Biochemist: How does a small protein hold on to a surface that mixes charges of both signs, small polar groups and an aromatic ring, when water already suits most of them? That is the problem posed by our target, a bacterial HTH arsR-type domain-containing protein.

The target sequence is: MNTTYQESAKVFKALCDPKRLAILEQLRSGEKCACVLQEPMELTQSGLSYHMKILCDSGLVVSRQEGKWTHYRLSKSGQERAVKLLLELTTPNAEQKDGTCCGL

The starting design, an 84-residue minibinder, is: PSLEERLRRFIRLVRRYKRKYPKYAEPFQVMISMAKDQRRILRRAKSPERAERLVKRQLRDMKELFAEDVDEKGIKKLFGVLNQ

Backbone model:
Amino acid sequence: MNTTYQESAKVFKALCDPKRLAILEQLRSGEKCACVLQEPMELTQSGLSYHMKILCDSGLVVSRQEGKWTHYRLSKSGQERAVKLLLELTTPNAEQKDGTCCGL
Amino acid sequence: PSLEERLRRFIRLVRRYKRKYPKYAEPFQVMISMAKDQRRILRRAKSPERAERLVKRQLRDMKELFAEDVDEKGIKKLFGVLNQ
Repeated sequence: MNTTYQESAKVFKALCDPKRLAILEQLRSGEKCACVLQEPMELTQSGLSYHMKILCDSGLVVSRQEGKWTHYRLSKSGQERAVKLLLELTTPNAEQKDGTCCGL
Repeated sequence: PSLEERLRRFIRLVRRYKRKYPKYAEPFQVMISMAKDQRRILRRAKSPERAERLVKRQLRDMKELFAEDVDEKGIKKLFGVLNQ
């Protein structure tokens, strides 16, 4: 198995959950602390932390510790890498063969 | 048994699984932490009925969250304890 695919899959794992998409939407207006992110959600503190770990592991979100609170923001470079990855994975790189893979 | 007591049993079982399956230690530890938070919600609630509905929704979401990280058969067994 290609370990590069394992790292790349983290981007798609991060996006494959409605709660994480809602968190990303909250972060579009700027950096927020964990308590602010948690307030409108039905998540425990530990549950929110786990979702944020997944988002950070993907590179889409970065964290910053300030005192006892963790702050999160969207990563511009993370966004750019994710878009590039999606394009690379879904852009054809060869002419379509005229034939079948199932004929035999 | 109350939902809080069932969560206590769930925590004990997840701790046993965490020791038995070190490959999944991190997700099991997070499950334990989430369940402890949920017990705190239930113990401190002014409205027991609302707290129980909230925690039940959180447990459903937790089961879905970890189904991809831990074997599905094991997840069903762990969460089955909450119905006893």

Structural biologist: Every structure here is predicted, and each outcome is computed from those structures rather than measured. The binder uses its second and third helices. On helix 2, E26 pairs with the target's K53, while V30, M34 and D37 lie along the target from Y50 back to T44. On helix 3, L54, R57 and Q58 gather around target E42, L65 and F66 rest against target Y50, and D61 and D69 pair with target K19 and K13, respectively.

Biochemist: Is predicted binding to the target lower or higher after the binder substitution Q58->M?

Structural biologist: Much lower. Q58, on helix 3, hydrogen-bonds to the backbone of E42 in a target loop. Methionine has a similar reach but no hydrogen-bond donor, and this mutant cannot be placed reliably on the target. The amide probably helps anchor that loop.

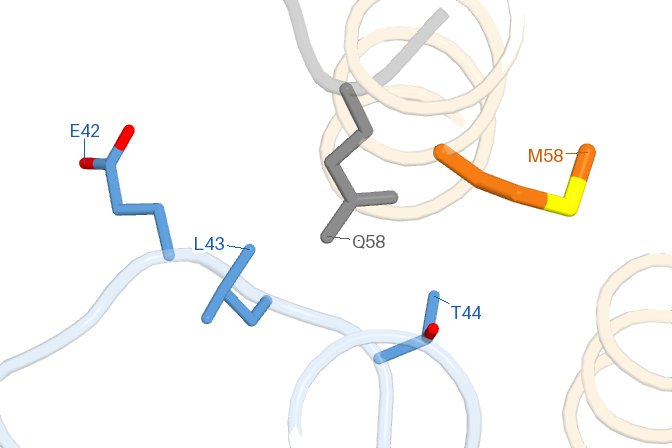
Q58->M is shown with target E42, L43 and T44, with the old side chain gray, the new one orange and target residues blue. In every panel, a dashed line is a polar contact in that particular model; a bond that most other predictions lack is treated as absent in the text.

Biochemist: Does V30->L strengthen the binder's modelled hold on the target?

Structural biologist: No, predicted binding gets far weaker. V30, on helix 2, sits against the ring of target Y50. With leucine, no trustworthy arrangement of the complex emerges. Both residues are hydrophobic, so I suspect the longer side chain doesn't fit the space.

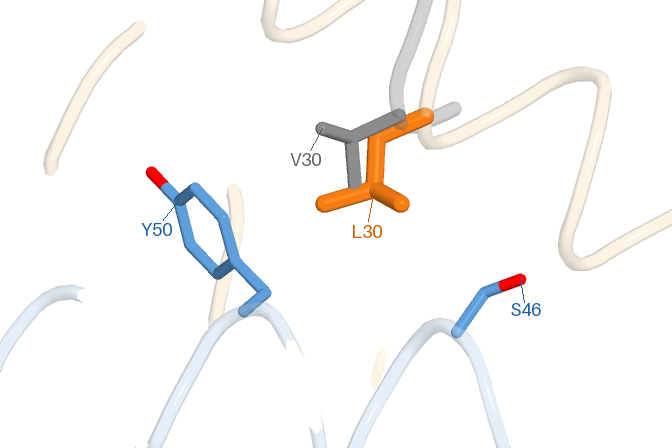
V30->L is shown with target S46 and Y50.

Biochemist: True or false: R57->K is expected to cost the binder some of its binding.

Structural biologist: False; predicted binding is retained. Lysine keeps the salt bridge from helix 3 to target E42, although it also comes near the like charge of target K19. Either positive side chain seems to serve. With no gain, R57 stays.

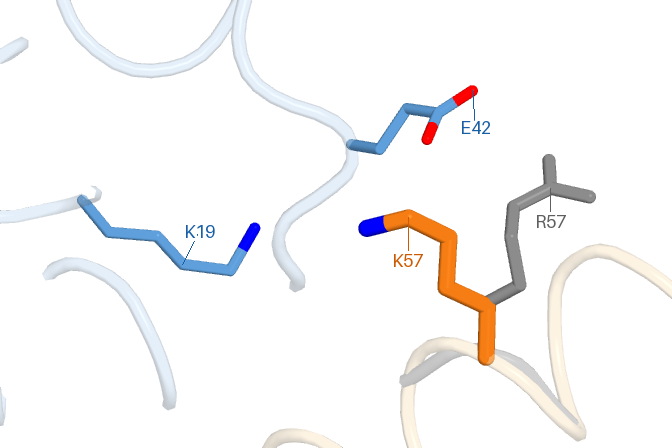
R57->K is shown with target K19 and E42.

Biochemist: Is the S33->D mutant predicted to strengthen or weaken binding?

Structural biologist: Neither; predicted binding stays about the same. S33, on helix 2, only grazes target S46, and so does aspartate. The new charge apparently finds little to interact with, and the starting design remains the best so far.

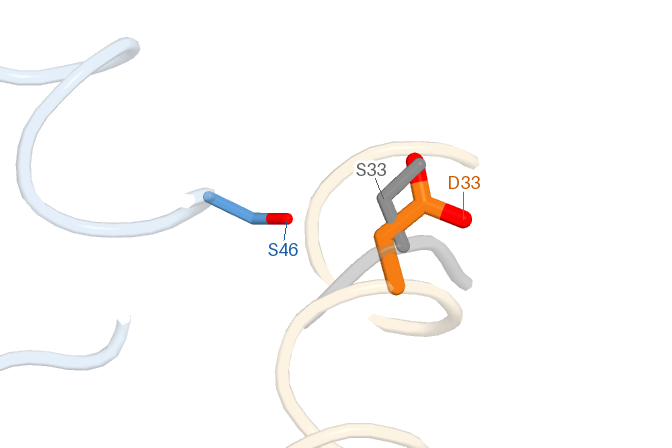
S33->D is shown with target S46.

Biochemist: Would swapping the best design so far for the E68->R mutant improve our predicted hit?

Structural biologist: Yes, it is a computed improvement. E68, on helix 3, has no consistent partner on the target. Arginine forms a salt bridge with D17 in a target loop, despite lying close to the target's positive R20. The attraction to D17 plausibly outweighs that repulsion. R68 is carried forward.

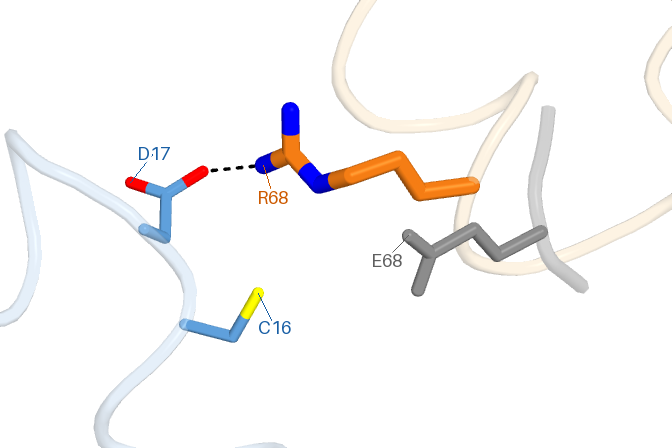
E68->R is shown with target C16 and D17.

Biochemist: With G74->I added, is the mutant predicted to bind more tightly than the best design so far?

Structural biologist: Yes, more tightly in the prediction. Position 74 is on helix 4, where neither residue keeps contact with the target. Elsewhere, binder R68 gains a hydrogen bond to the backbone of target C16, and the salt bridge from binder D69 to target K13, seen in the starting design, shows up again. Replacing a flexible glycine may steady the helix and its neighbors, though that is an inference. I74 is kept alongside R68.

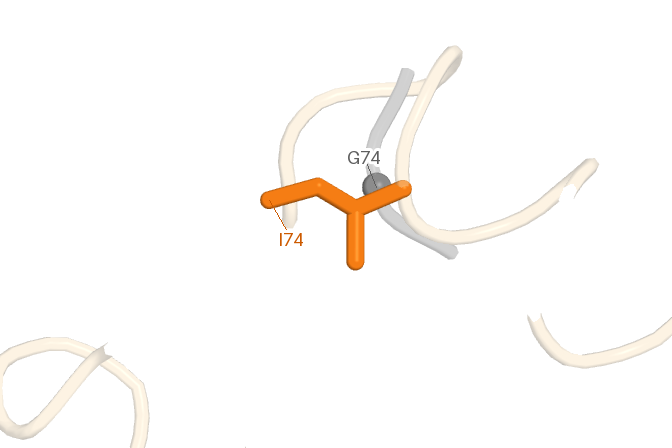
G74->I is shown, with no target residue close enough to be drawn.

Biochemist: Is computed binding lower or higher after R68->D?

Structural biologist: Far lower. Arginine's links to target C16 and D17 disappear, and the short aspartate merely brushes target K13. Helix 2 changes too: binder E26 and V30 gain packing against target K53 and S46, respectively, but binder D37 loses its hydrogen bonds to target T44 and S46. Both acids at position 68 fare worse than arginine, which suggests that the neighborhood of target D17 prefers a long, positive partner.

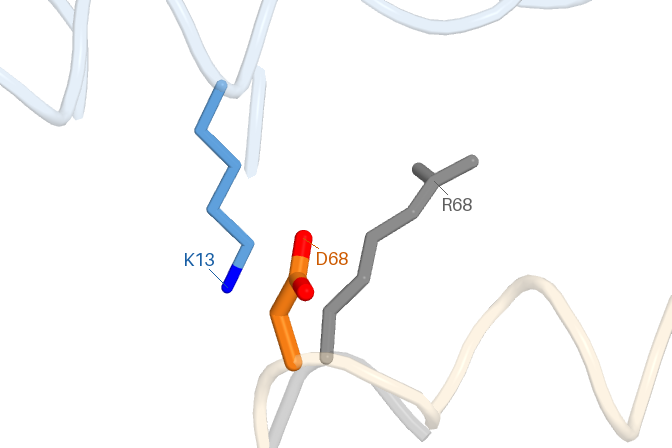
R68->D is shown with target K13, with the old binder laid onto the new pose.

Biochemist: Does P27->L strengthen the binder's predicted grip?

Structural biologist: Yes, it strengthens modelled binding. P27, on helix 2, makes no lasting contact, whereas leucine settles against target Y50. The gain comes even though binder E26 loses its salt bridge to target K53 and binder D69 its hydrogen bond to Y50. Covering more of the ring may be worth more than those polar contacts, and removing proline may also help the helix. L27 joins R68 and I74 in the best design so far.

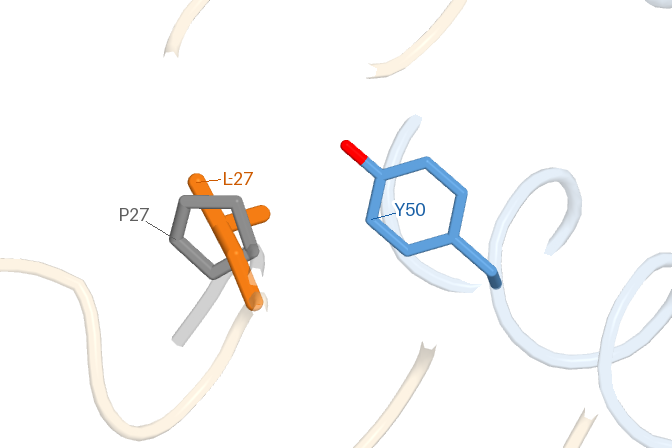
P27->L is shown with target Y50.

Biochemist: True or false: S33->N would cost some predicted binding.

Structural biologist: False; computed binding holds about level. Asparagine, like serine, just skims target S46, so its amide seems to add nothing useful at this edge of the interface. S33 stays.

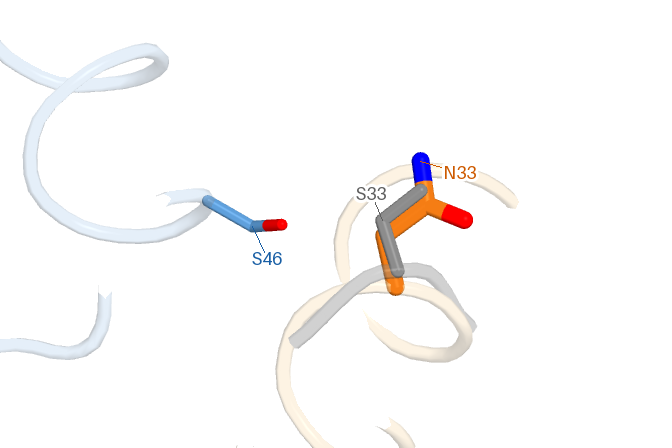
S33->N is shown with target S46.

Biochemist: Is F66->V predicted to strengthen or weaken binding?

Structural biologist: It is predicted to weaken it greatly. F66, on helix 3, lies against target Y50, while valine falls out of regular contact with the target. Binder E26 regains its salt bridge with target K53, but that doesn't rescue the mutant. Valine is probably too short to replace the broad aromatic surface.

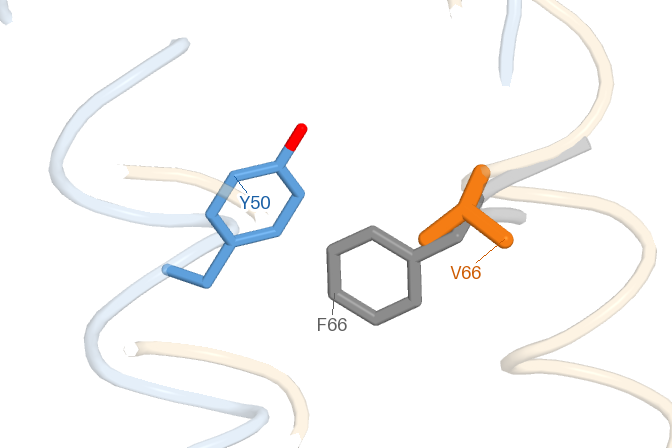
F66->V is shown with target Y50.

Biochemist: Would trading the best design so far for the S33->R mutant improve the prediction?

Structural biologist: No, it is a predicted setback. Arginine makes only glancing contact with target S46, as serine does, so the contacts don't explain the loss. Since aspartate and asparagine are tolerated, its length or positive charge might be responsible.

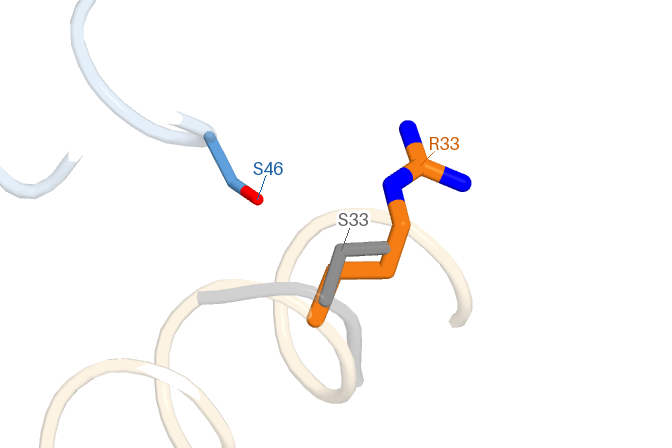
S33->R is shown with target S46.

Biochemist: Is the D69->E mutant expected to bind more tightly than the best design so far?

Structural biologist: No, about as tightly in the model. Either acid on helix 3 forms a salt bridge with target K13, whose flexible side chain can presumably accommodate the extra length. D69 is retained.

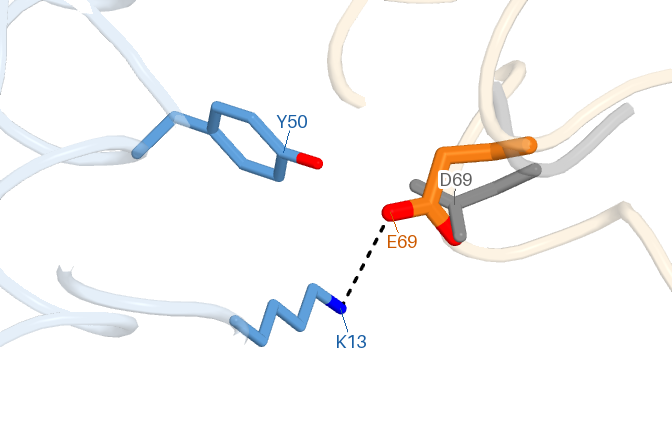
D69->E is shown with target K13 and Y50.

Biochemist: After L54->Y, is predicted binding lower or higher?

Structural biologist: Lower, by a wide margin. L54, on helix 3, nestles against target E42, a reminder that a charged residue also offers carbon atoms for packing. The tyrosine mutant has no dependable placement, so I can't describe its contacts. The larger, rigid ring may crowd the target loop.

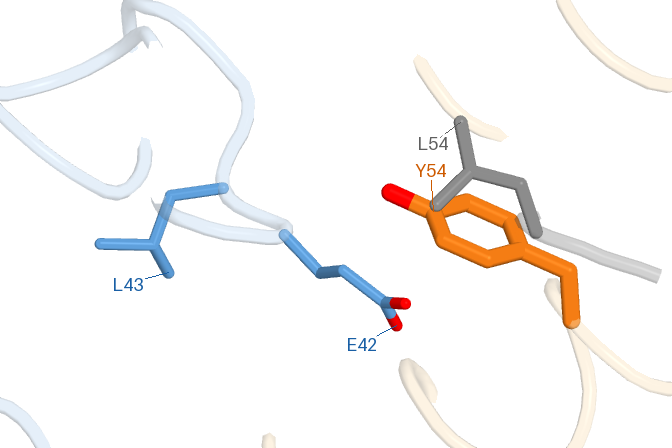
L54->Y is shown with target E42 and L43.

Biochemist: Does D37->N strengthen the modelled hold on the target?

Structural biologist: No, predicted binding gets much weaker. In the best design so far, D37 on helix 2 rests against target T44 and hydrogen-bonds to it, and also to the side chain and backbone of target S46. A carboxylate suits this spot, where a target helix begins and offers hydrogen-bond donors. Asparagine keeps the size but drops the charge and turns an acceptor into a donor. That probably disrupts the network, though the mutant's complex is too uncertain to show how.

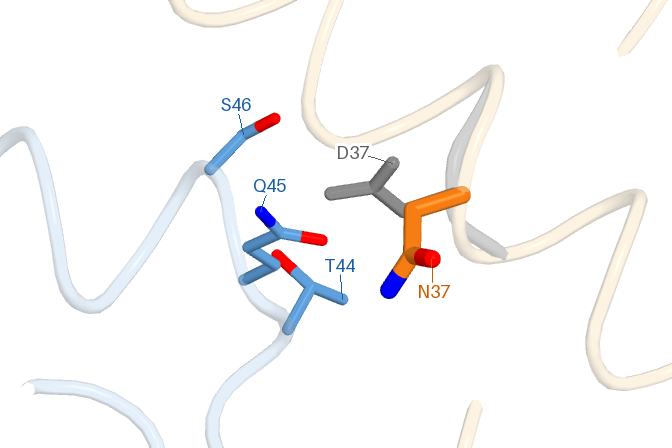
D37->N is shown with target T44, Q45 and S46, with the mutant laid onto the earlier design's pose.

Biochemist: True or false: Q58->H would cost the binder some computed binding.

Structural biologist: True, and the predicted loss is large. Q58 here both leans on target E42 and hydrogen-bonds to its backbone. With histidine, no convincing bound position appears. Histidine can donate a hydrogen bond and methionine has the length, yet both fare badly, so the loop seems to need glutamine's polarity and geometry together.

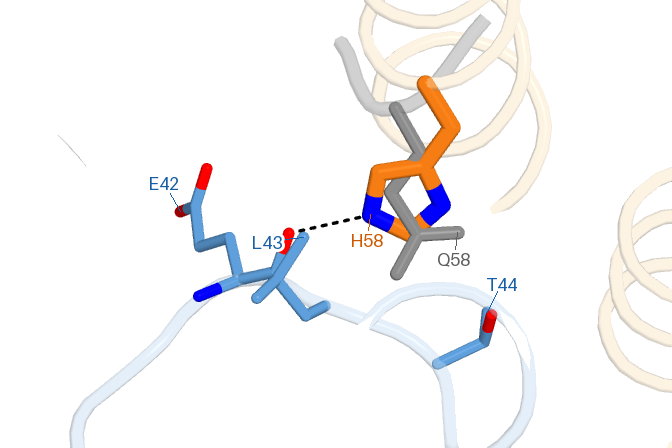
Q58->H is shown with target E42, L43 and T44.

Biochemist: Is the D37->P mutant predicted to strengthen or weaken binding?

Structural biologist: It is predicted to weaken it severely. Proline cannot supply aspartate's hydrogen bonds to target T44 and S46, and the mutant's position on the target is unresolved. It may also distort helix 2, although the asparagine result suggests that losing the carboxylate is damaging enough.

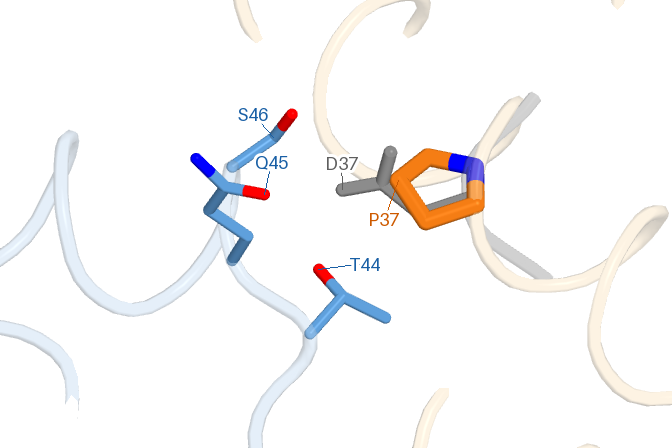
D37->P is shown with target T44, Q45 and S46, with the mutant laid onto the earlier design's pose.

Biochemist: Which design comes out best overall?

Structural biologist: The one carrying P27->L, E68->R and G74->I. Its predicted binding is far better than the starting design's, and its interface is modelled with confidence.

Its sequence is: PSLEERLRRFIRLVRRYKRKYPKYAELFQVMISMAKDQRRILRRAKSPERAERLVKRQLRDMKELFARDVDEKIIKKLFGVLNQ

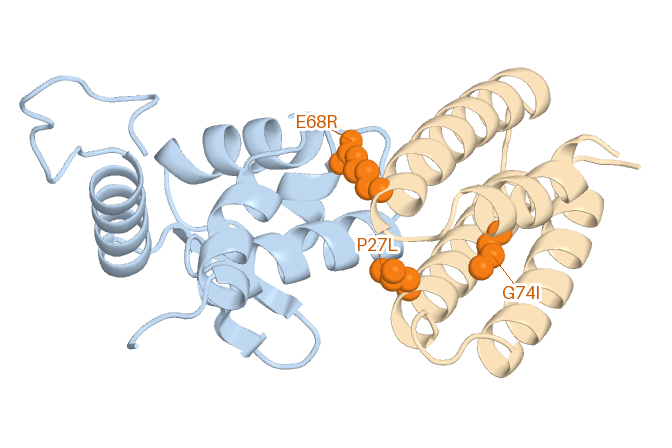
The whole final complex is shown with the target pale blue, the binder pale orange and the side chains changed by P27->L, E68->R and G74->I as orange spheres.

Biochemist: So what does this target want from a binder?

Structural biologist: The predictions favor a well-fitted hydrophobic cluster around target Y50, with leucine at binder position 27, a compact valine at 30 and phenylalanine at 66. Binder L65 adds to that cluster and M34 covers target S46 and G47, though no mutant tests either. Along the target's E42 to S46 stretch, the favored side chains look quite specific: leucine at binder position 54, glutamine at 58 and aspartate at 37.

Some salt bridges look more forgiving. Binder position 57 accepts arginine or lysine opposite target E42, and 69 accepts either acid opposite target K13, while 68 does best with arginine facing target D17. Away from the interface, isoleucine is favored over glycine at 74, and at its edge, 33 tolerates small polar or acidic residues.

On the binder, the predictions argue against extra bulk at 30 or 54, a small side chain at 66, an acid at 68, arginine at 33, and giving up the carboxylate at 37 or the amide at 58, even for a residue of similar size.